Interviewer: The target is a response regulator from Chitinophagaceae, possibly a single domain of it.

Target sequence: MNPTKIYYVEDDRDDAELLTDAFAGVGYGITVFPNPVELFHALHADEFLPTLIILDINLPVMDGIEALHLLKVEPKFKRIPVALLSTTPASATGKVDERQLVFLKPTEYHEYEKIVTRLLSLSESEQPM

Starting nanobody, numbered sequentially: QVQLQESGGGLVQTGGSLRLSCKASGRLSDIDYVAWSRQAPGKQREFVASIDRDGSITYYSGSVKGRFTVSRDNAKETVYLQMNDLKPEDSAVYYCAAVKISRGGNLYDSTEYWGRGTQVTVSS

Folding the sequences together gives this model.
């Protein structure tokens, strides 16, 4: 079994806590970064890369789509699965490949469990949920 | 608290060069990274380049990579953007932003400080 290692970029503390708590509820820890530059520092320092990167689209200065593009042009990181989180579908249109997974951020706590199940499936690759 | 002032903008011909400066009036030692963004009329602000606290890691958007270089001078509390081989599509107001991360518990808070911007106009 490949060990699950999940990185999450989110500048909003409450949203970061919600997703972190949802993963903890099913027995997984995640590492949260407040911006993409901190994520990139961790990726360059890592001995073992994450099995999934989760990016909030709405980030200040460098948004999640801009961060995704930087990840995809780097040979070392381009194979890491990436999931985008969006507050609306419109914030993702026109700038990402149709095959890029984009999740709508839930407004209710219990919906986070569904998202976590799908995100864990991406981290393991090939496994539908 | 950090206040930022951009300077060095102006009018330049296609193929020319400009160097922008972002001078901080506060302590850059508390700032985790500095970035340049730009906004052309009628368009969304877009990321241009960033440089981390110690200057060892830089990132560039695909549209400027190879032409622009970001650097910093910690003694002067200043970050620079050297822009070479300028094109009309580089015309925009350029803003610098300083990003500070407040660490506590298991999570981070991020605060950004923006300058007022400096105009760059590249004539064809």
């Amino acid at each position: 079994m490949n060990p699950t290692k999940i990185y999450y970029v989110e500048d909003d503390r409450d949203d970061a806590e919600l997703l972190t708590d949802a993963f903890a509820g099913v027995g997984y820890g995640i590492t949260v970064f407040p911006n993409p530059v901190e994520l990139f520092h961790a990726l360059h320092a890592d001995e073992f890369l994450p099995t999934l990167i989760i990016l909030d689209i709405n980030l200040p200065v460098m948004d999640g789509i801009e961060a995704l593009h930087l990840l995809k042009v780097e040979p070392k990181f381009k194979r890491i699965p990436v999931a985008l989180l969006s507050t609306t579908p419109a914030s993702a249109t026109g700038k990402v490949d149709e095959r890029q997974l984009v999740f709508l951020k839930p407004t209710e706590y219990h919906e986070y469990e569904k998202i976590v199940t799908r995100l864990l499936s991406l981290s393991e690759s090939e496994q539908p949920m | 608290q950090v206040q930022l002032q951009e300077s060095g903008g102006g009018l330049v011909q296609t193929g020319g060069s400009l160097r922008l400066s972002c001078k901080a009036s506060g302590r850059l030692s508390d700032i985790d990274y500095v970035a340049w963004s730009r906004q052309a009329p009628g368009k969304q602000r877009e990321f241009v380049a960033s440089i981390d606290r110690d200057g060892s890691i830089t990132y560039y958007s695909g549209s400027v990579k190879g032409r622009f270089t970001v650097s910093r001078d910690n003694a002067k509390e200043t970050v620079y953007l050297q822009m070479n081989d300028l094109k009309p599509e580089d015309s925009a107001v350029y803003y610098c932003a300083a990003v500070k991360i407040s660490r506590g518990g298991n999570l981070y808070d991020s605060t950004e400080y923006w300058g007022r911007g400096t105009q760059v106009t590249v004539s064809s």

Designer: Every structure here is computed, and every effect on binding is a prediction from the modelled interface rather than a measurement.

Interviewer: What does I101F/D109S/E112S do? In CDR3, I101 packs against target P34 and E38, D109 forms a salt bridge with target R13, and E112 rests on target P60.

Designer: Predicted affinity decreases. F101 keeps the same partners, but the serines make only glancing contact. The R13 bridge disappears, as does one between binder R103 and target E38, which may contribute.

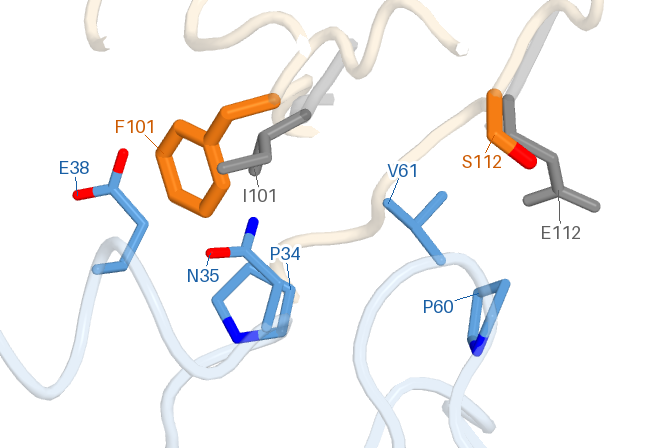
I101F and E112S near target P34, E38 and P60, with old side chains gray, new ones orange and target residues blue. Only one of the repeated predictions is pictured each time, with dashes for its possible hydrogen bonds; the description keeps to bonds found in a majority of the models.

Interviewer: And V99L, where the CDR3 valine grazes target N35 and V61?

Designer: It ranks lower. Leucine reaches N35, but binder I101 loses target E38 and binder Y108 loses target F33, suggesting the extra bulk displaces the loop.

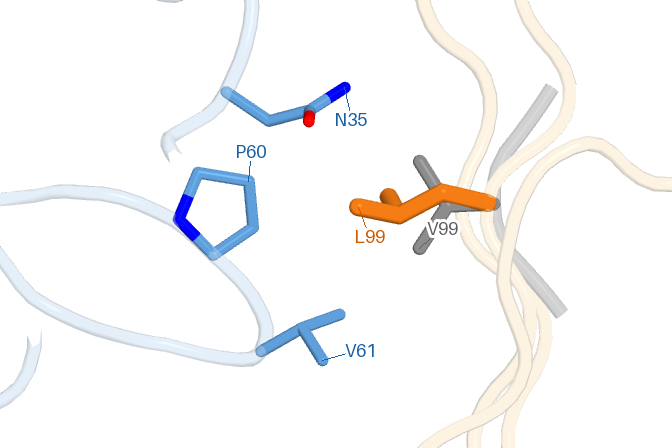
V99L beside target N35, P60 and V61.

Interviewer: Take D52L/N106T/S110H. D52 in CDR2 lies against target H41, while N106 skims target T20 and S110 skims target P34 and N35.

Designer: It ranks far lower, with no reliable docking. Removing a polar partner for H41 could matter, but the mutations can't be separated.

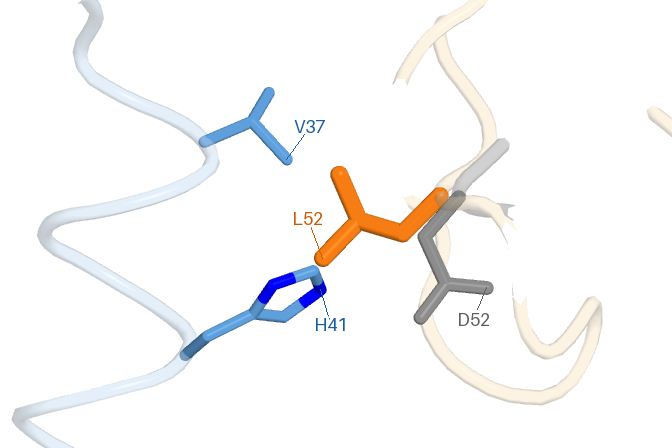
D52L, overlaid on the earlier pose, near target V37 and H41.

Interviewer: What about Y33F/I57S/Y108F? Y33 in CDR1 covers target N35, V37 and V61, I57 meets target H41, and Y108 lies across target V32, F33 and P34.

Designer: Predicted affinity increases, making this the running best. Both phenylalanines keep the tyrosines' partners, while S57 hardly reaches H41. These largely nonpolar patches seem to need no hydroxyl, though no single mutation can take the credit.

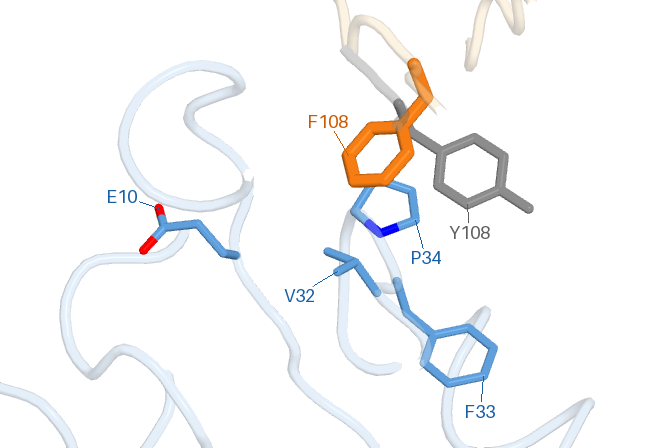
Y108F with target V32, F33 and P34.

Interviewer: On that background, I101F/R103P/E112T? I101 touches target P34, R103 pairs with target E38, and E112 contacts target P60.

Designer: The variant is far inferior by the score, and the pose shifts. F101 spreads over target P34, N35 and E38, but T112 only brushes target V61 and P103 has no stable contact. Proline removes the salt bridge and may distort the loop.

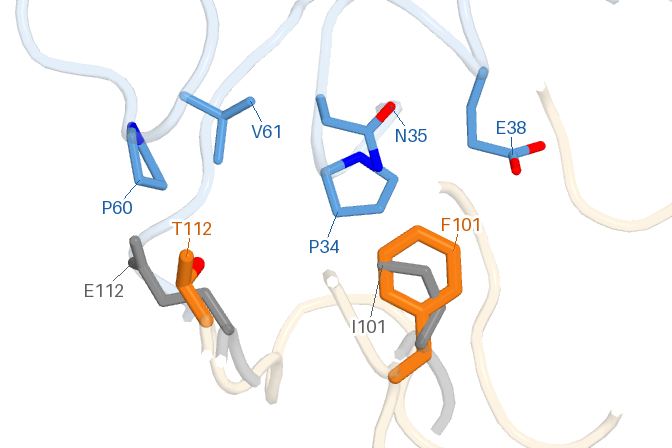
I101F and E112T near target P34, E38 and P60.

Interviewer: How does D52N/S57I/F108Y fare? D52 hydrogen-bonds to target H41, S57 grazes it, and F108 covers target V32 through P34.

Designer: It ranks lower. The two reversions give I57 its H41 packing again and leave position 108's partners intact, but N52 loses the hydrogen bond. Aspartate may suit that histidine better.

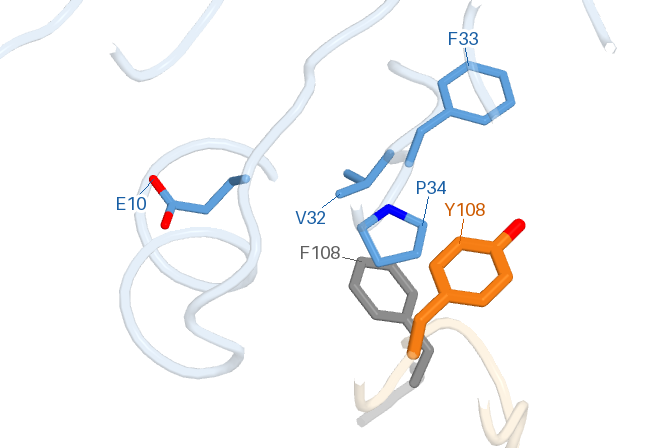
F108Y beside target V32, F33 and P34.

Interviewer: Consider F33I/S50R/L107Y. Binder F33 sits on target N35, V37 and V61, S50 in CDR2 skims target V37, and L107 leans on target R13.

Designer: Predicted affinity decreases sharply, and the model finds no convincing pose. Arginine may be too large beside V37, and losing the ring at 33 could also hurt.

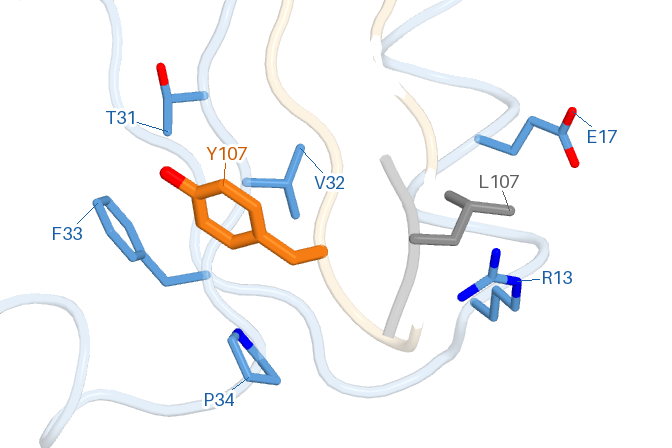
L107Y near target R13 and E17.

Interviewer: And D32A/A97M/D109Y? D32 in CDR1 lies near the like-charged target E38, A97 grazes target V61, and D109 pairs with target R13.

Designer: It ranks much lower, without a dependable complex. Any relief of charge repulsion seems outweighed, perhaps by crowding from the two larger residues.

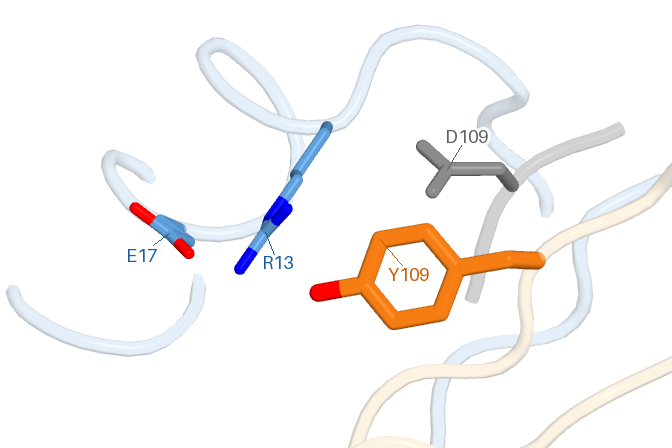
D109Y with target R13 and E17.

Interviewer: What happens with Y59F/F108M/E112D? Y59 in CDR2 packs against target F40, F108 against target V32 through P34, and E112 against target P60.

Designer: This is far inferior by the score, and its placement is uncertain. Flexible methionine may be a poor substitute for a flat ring, though it isn't tested alone.

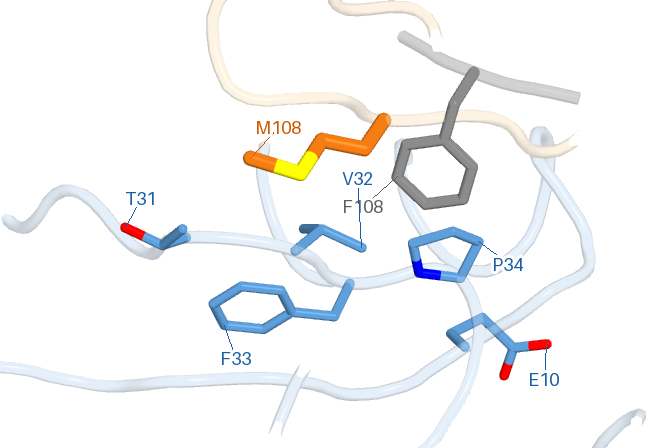
F108M near target V32, F33 and P34.

Interviewer: Then F33W/Y59A/D109L? Binder F33 covers target N35, V37 and V61, Y59 meets target F40, and D109 bridges to target R13.

Designer: Predicted affinity decreases steeply, with no trustworthy pose. Enlarging one ring while deleting another plausibly spoils the fit.

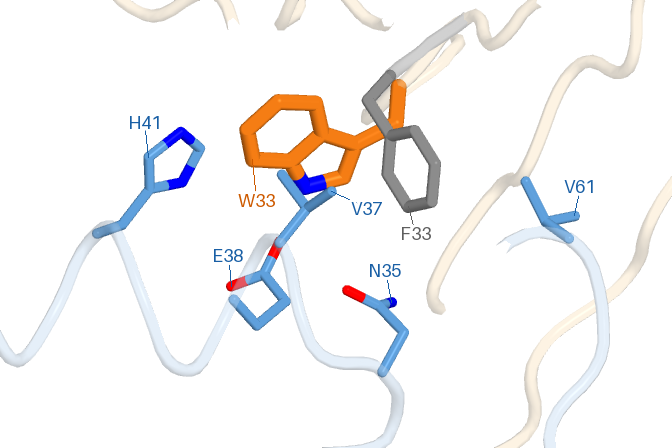
F33W, overlaid on the earlier pose, near target N35, V37 and V61.

Interviewer: What about F108L alone, replacing the ring on target V32, F33 and P34?

Designer: It ranks far lower and no longer docks convincingly. Here the mutation is isolated: leucine is hydrophobic too, so the patch probably needs a broad aromatic face.

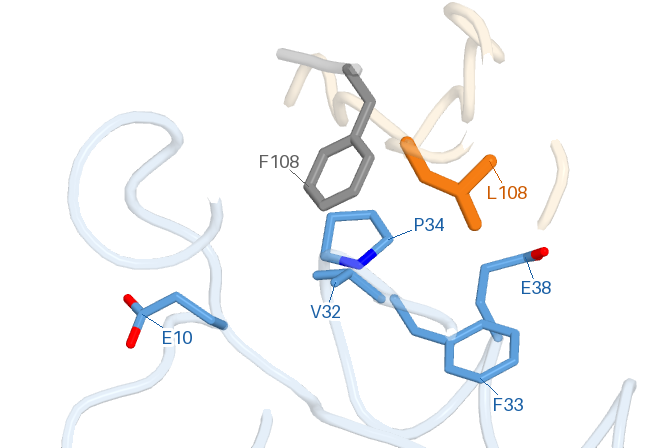
F108L beside target V32, F33 and P34.

Interviewer: And D32L/F33L/D109S? D32 neighbors target E38, binder F33 rests on target N35, V37 and V61, and D109 pairs with target R13.

Designer: By the score it is far inferior, and no pose is reliable. The lost ring is one suspect, but two aspartates go with it.

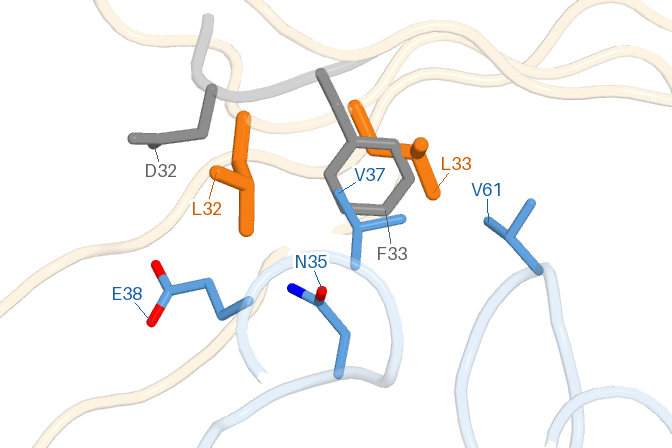
F33L and D32L near target N35, V37, E38 and V61.

Interviewer: How about S50A, at the serine that skims target V37?

Designer: Predicted affinity increases, and this becomes the running best. Alanine only brushes target M62, but binder Y59 now packs on target V37 and binder A97 on target V61. Dropping the hydroxyl probably lets these nonpolar surfaces settle closer.

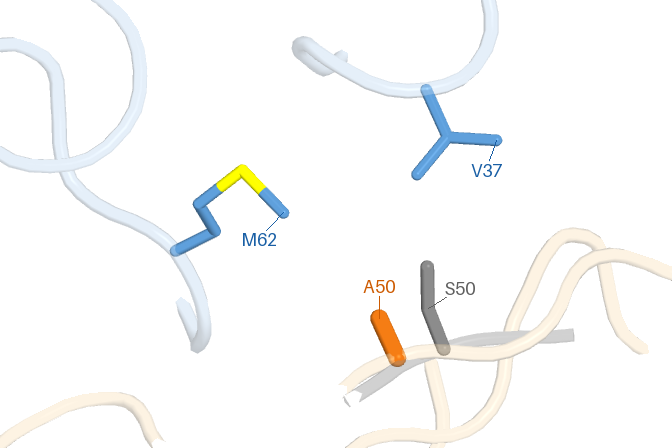
S50A with target V37 and M62.

Interviewer: From there, I101S/D109T/E112T? I101 contacts target P34, D109 bridges to target R13, and E112 lies on target P60.

Designer: It ranks higher and is carried forward. S101 retains P34, while the threonines touch the target only lightly. Binder Y59 gains target M62 and L70, although binder F47 loses a backbone hydrogen bond to target E66. Better packing may compensate, and the R13 salt bridge appears dispensable here.

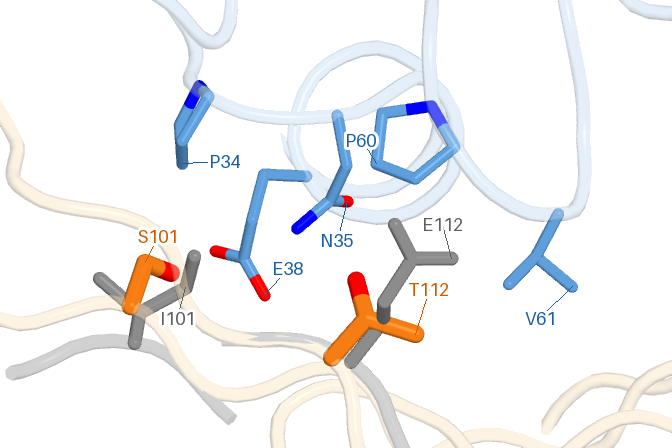
I101S and E112T near target P34, E38 and P60.

Interviewer: What of F33Y/S57E/F108Y? Binder F33 covers target N35, V37 and V61, S57 has no stable contact, and F108 spans target V32 through P34.

Designer: It ranks about level, so the running best stands. Y33 trades V61 packing for a hydrogen bond to target M62's backbone, Y108 loses V32, and E57 grazes target H41 and H44. Gains and losses may cancel.

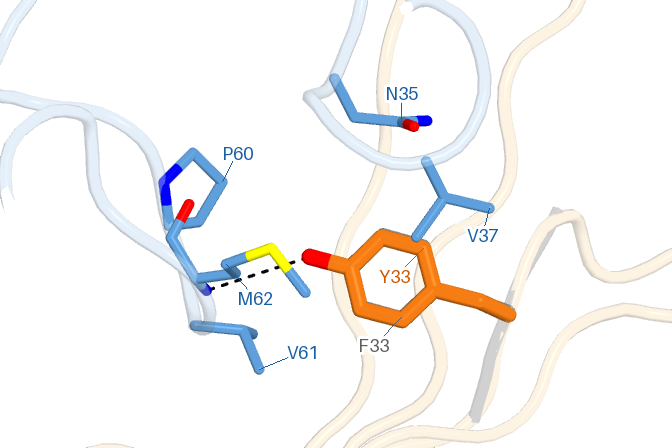
F33Y beside target N35, V37, V61 and M62.

Interviewer: And S101R, where serine sits against target P34?

Designer: Predicted affinity decreases. Arginine gives up P34 and merely grazes target E38, forming no salt bridge. Its long side chain seems poorly placed to exploit that charge.

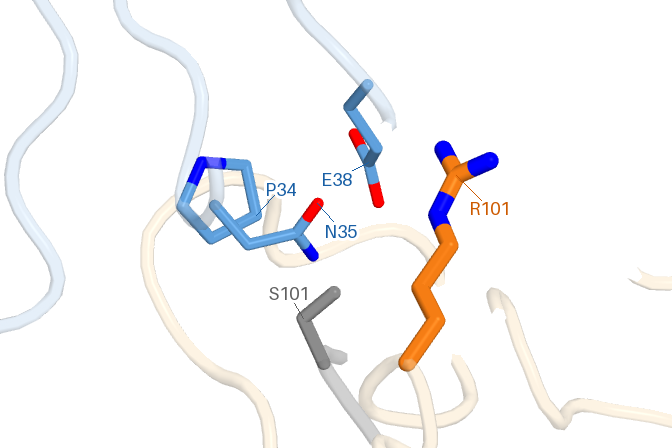
S101R with target P34, N35 and E38.

Interviewer: What does D32N/F33V/F108W do? D32 now hydrogen-bonds to target N35 and packs against target E38. Binder F33 covers target N35, V37 and V61, and F108 covers target V32 through P34.

Designer: It is inferior by the score. N32 only brushes E38, V33 keeps just V37, and W108 just P34. Binder Y59 also loses target M62 and L70, so thinner packing is the likely cause.

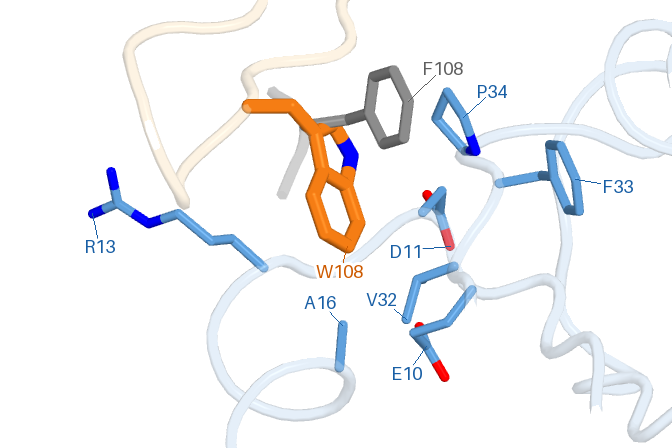
F108W near target V32, F33 and P34.

Interviewer: Which design is best overall, and what does this target want?

Designer: The best carries Y33F/S50A/I57S/I101S/Y108F/D109T/E112T. It ranks far higher than the start, with a confidently predicted interface.

Its sequence: QVQLQESGGGLVQTGGSLRLSCKASGRLSDIDFVAWSRQAPGKQREFVAAIDRDGSSTYYSGSVKGRFTVSRDNAKETVYLQMNDLKPEDSAVYYCAAVKSSRGGNLFTSTTYWGRGTQVTVSS

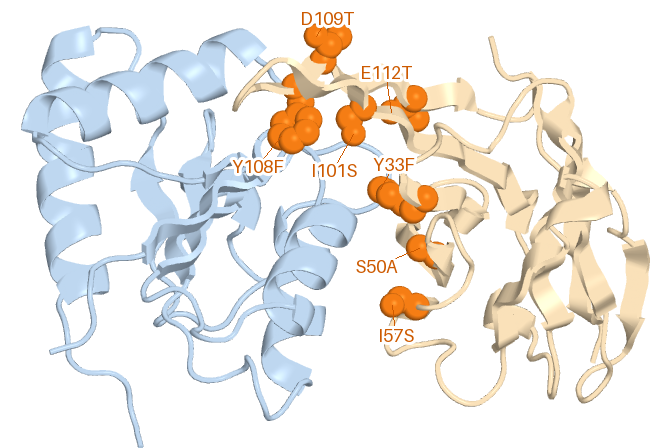
The final complex, with the target pale blue, the binder pale orange and changed side chains as orange spheres.

Designer: The predictions favor aromatic rings on the target's nonpolar patches: binder F108 on target V32, F33 and P34, binder F33 on target N35, V37 and V61, and binder Y59 on target V37, F40, M62 and L70. Tyrosine appears tolerable at 33 and 108. Binder F47 adds packing on target M62 and E66, binder A97, V99 and W114 surround target V61, and binder L107 meets target R13 and E17.

They also favor alanine at binder position 50 and, judging from combined mutations, small polar residues at 101, 109 and 112. Aspartates at 32 and 52 supply modelled hydrogen bonds to target N35 and H41. The predictions argue against leucine at 99 or 108, arginine at 101 and, less certainly, giving up the ring at 33.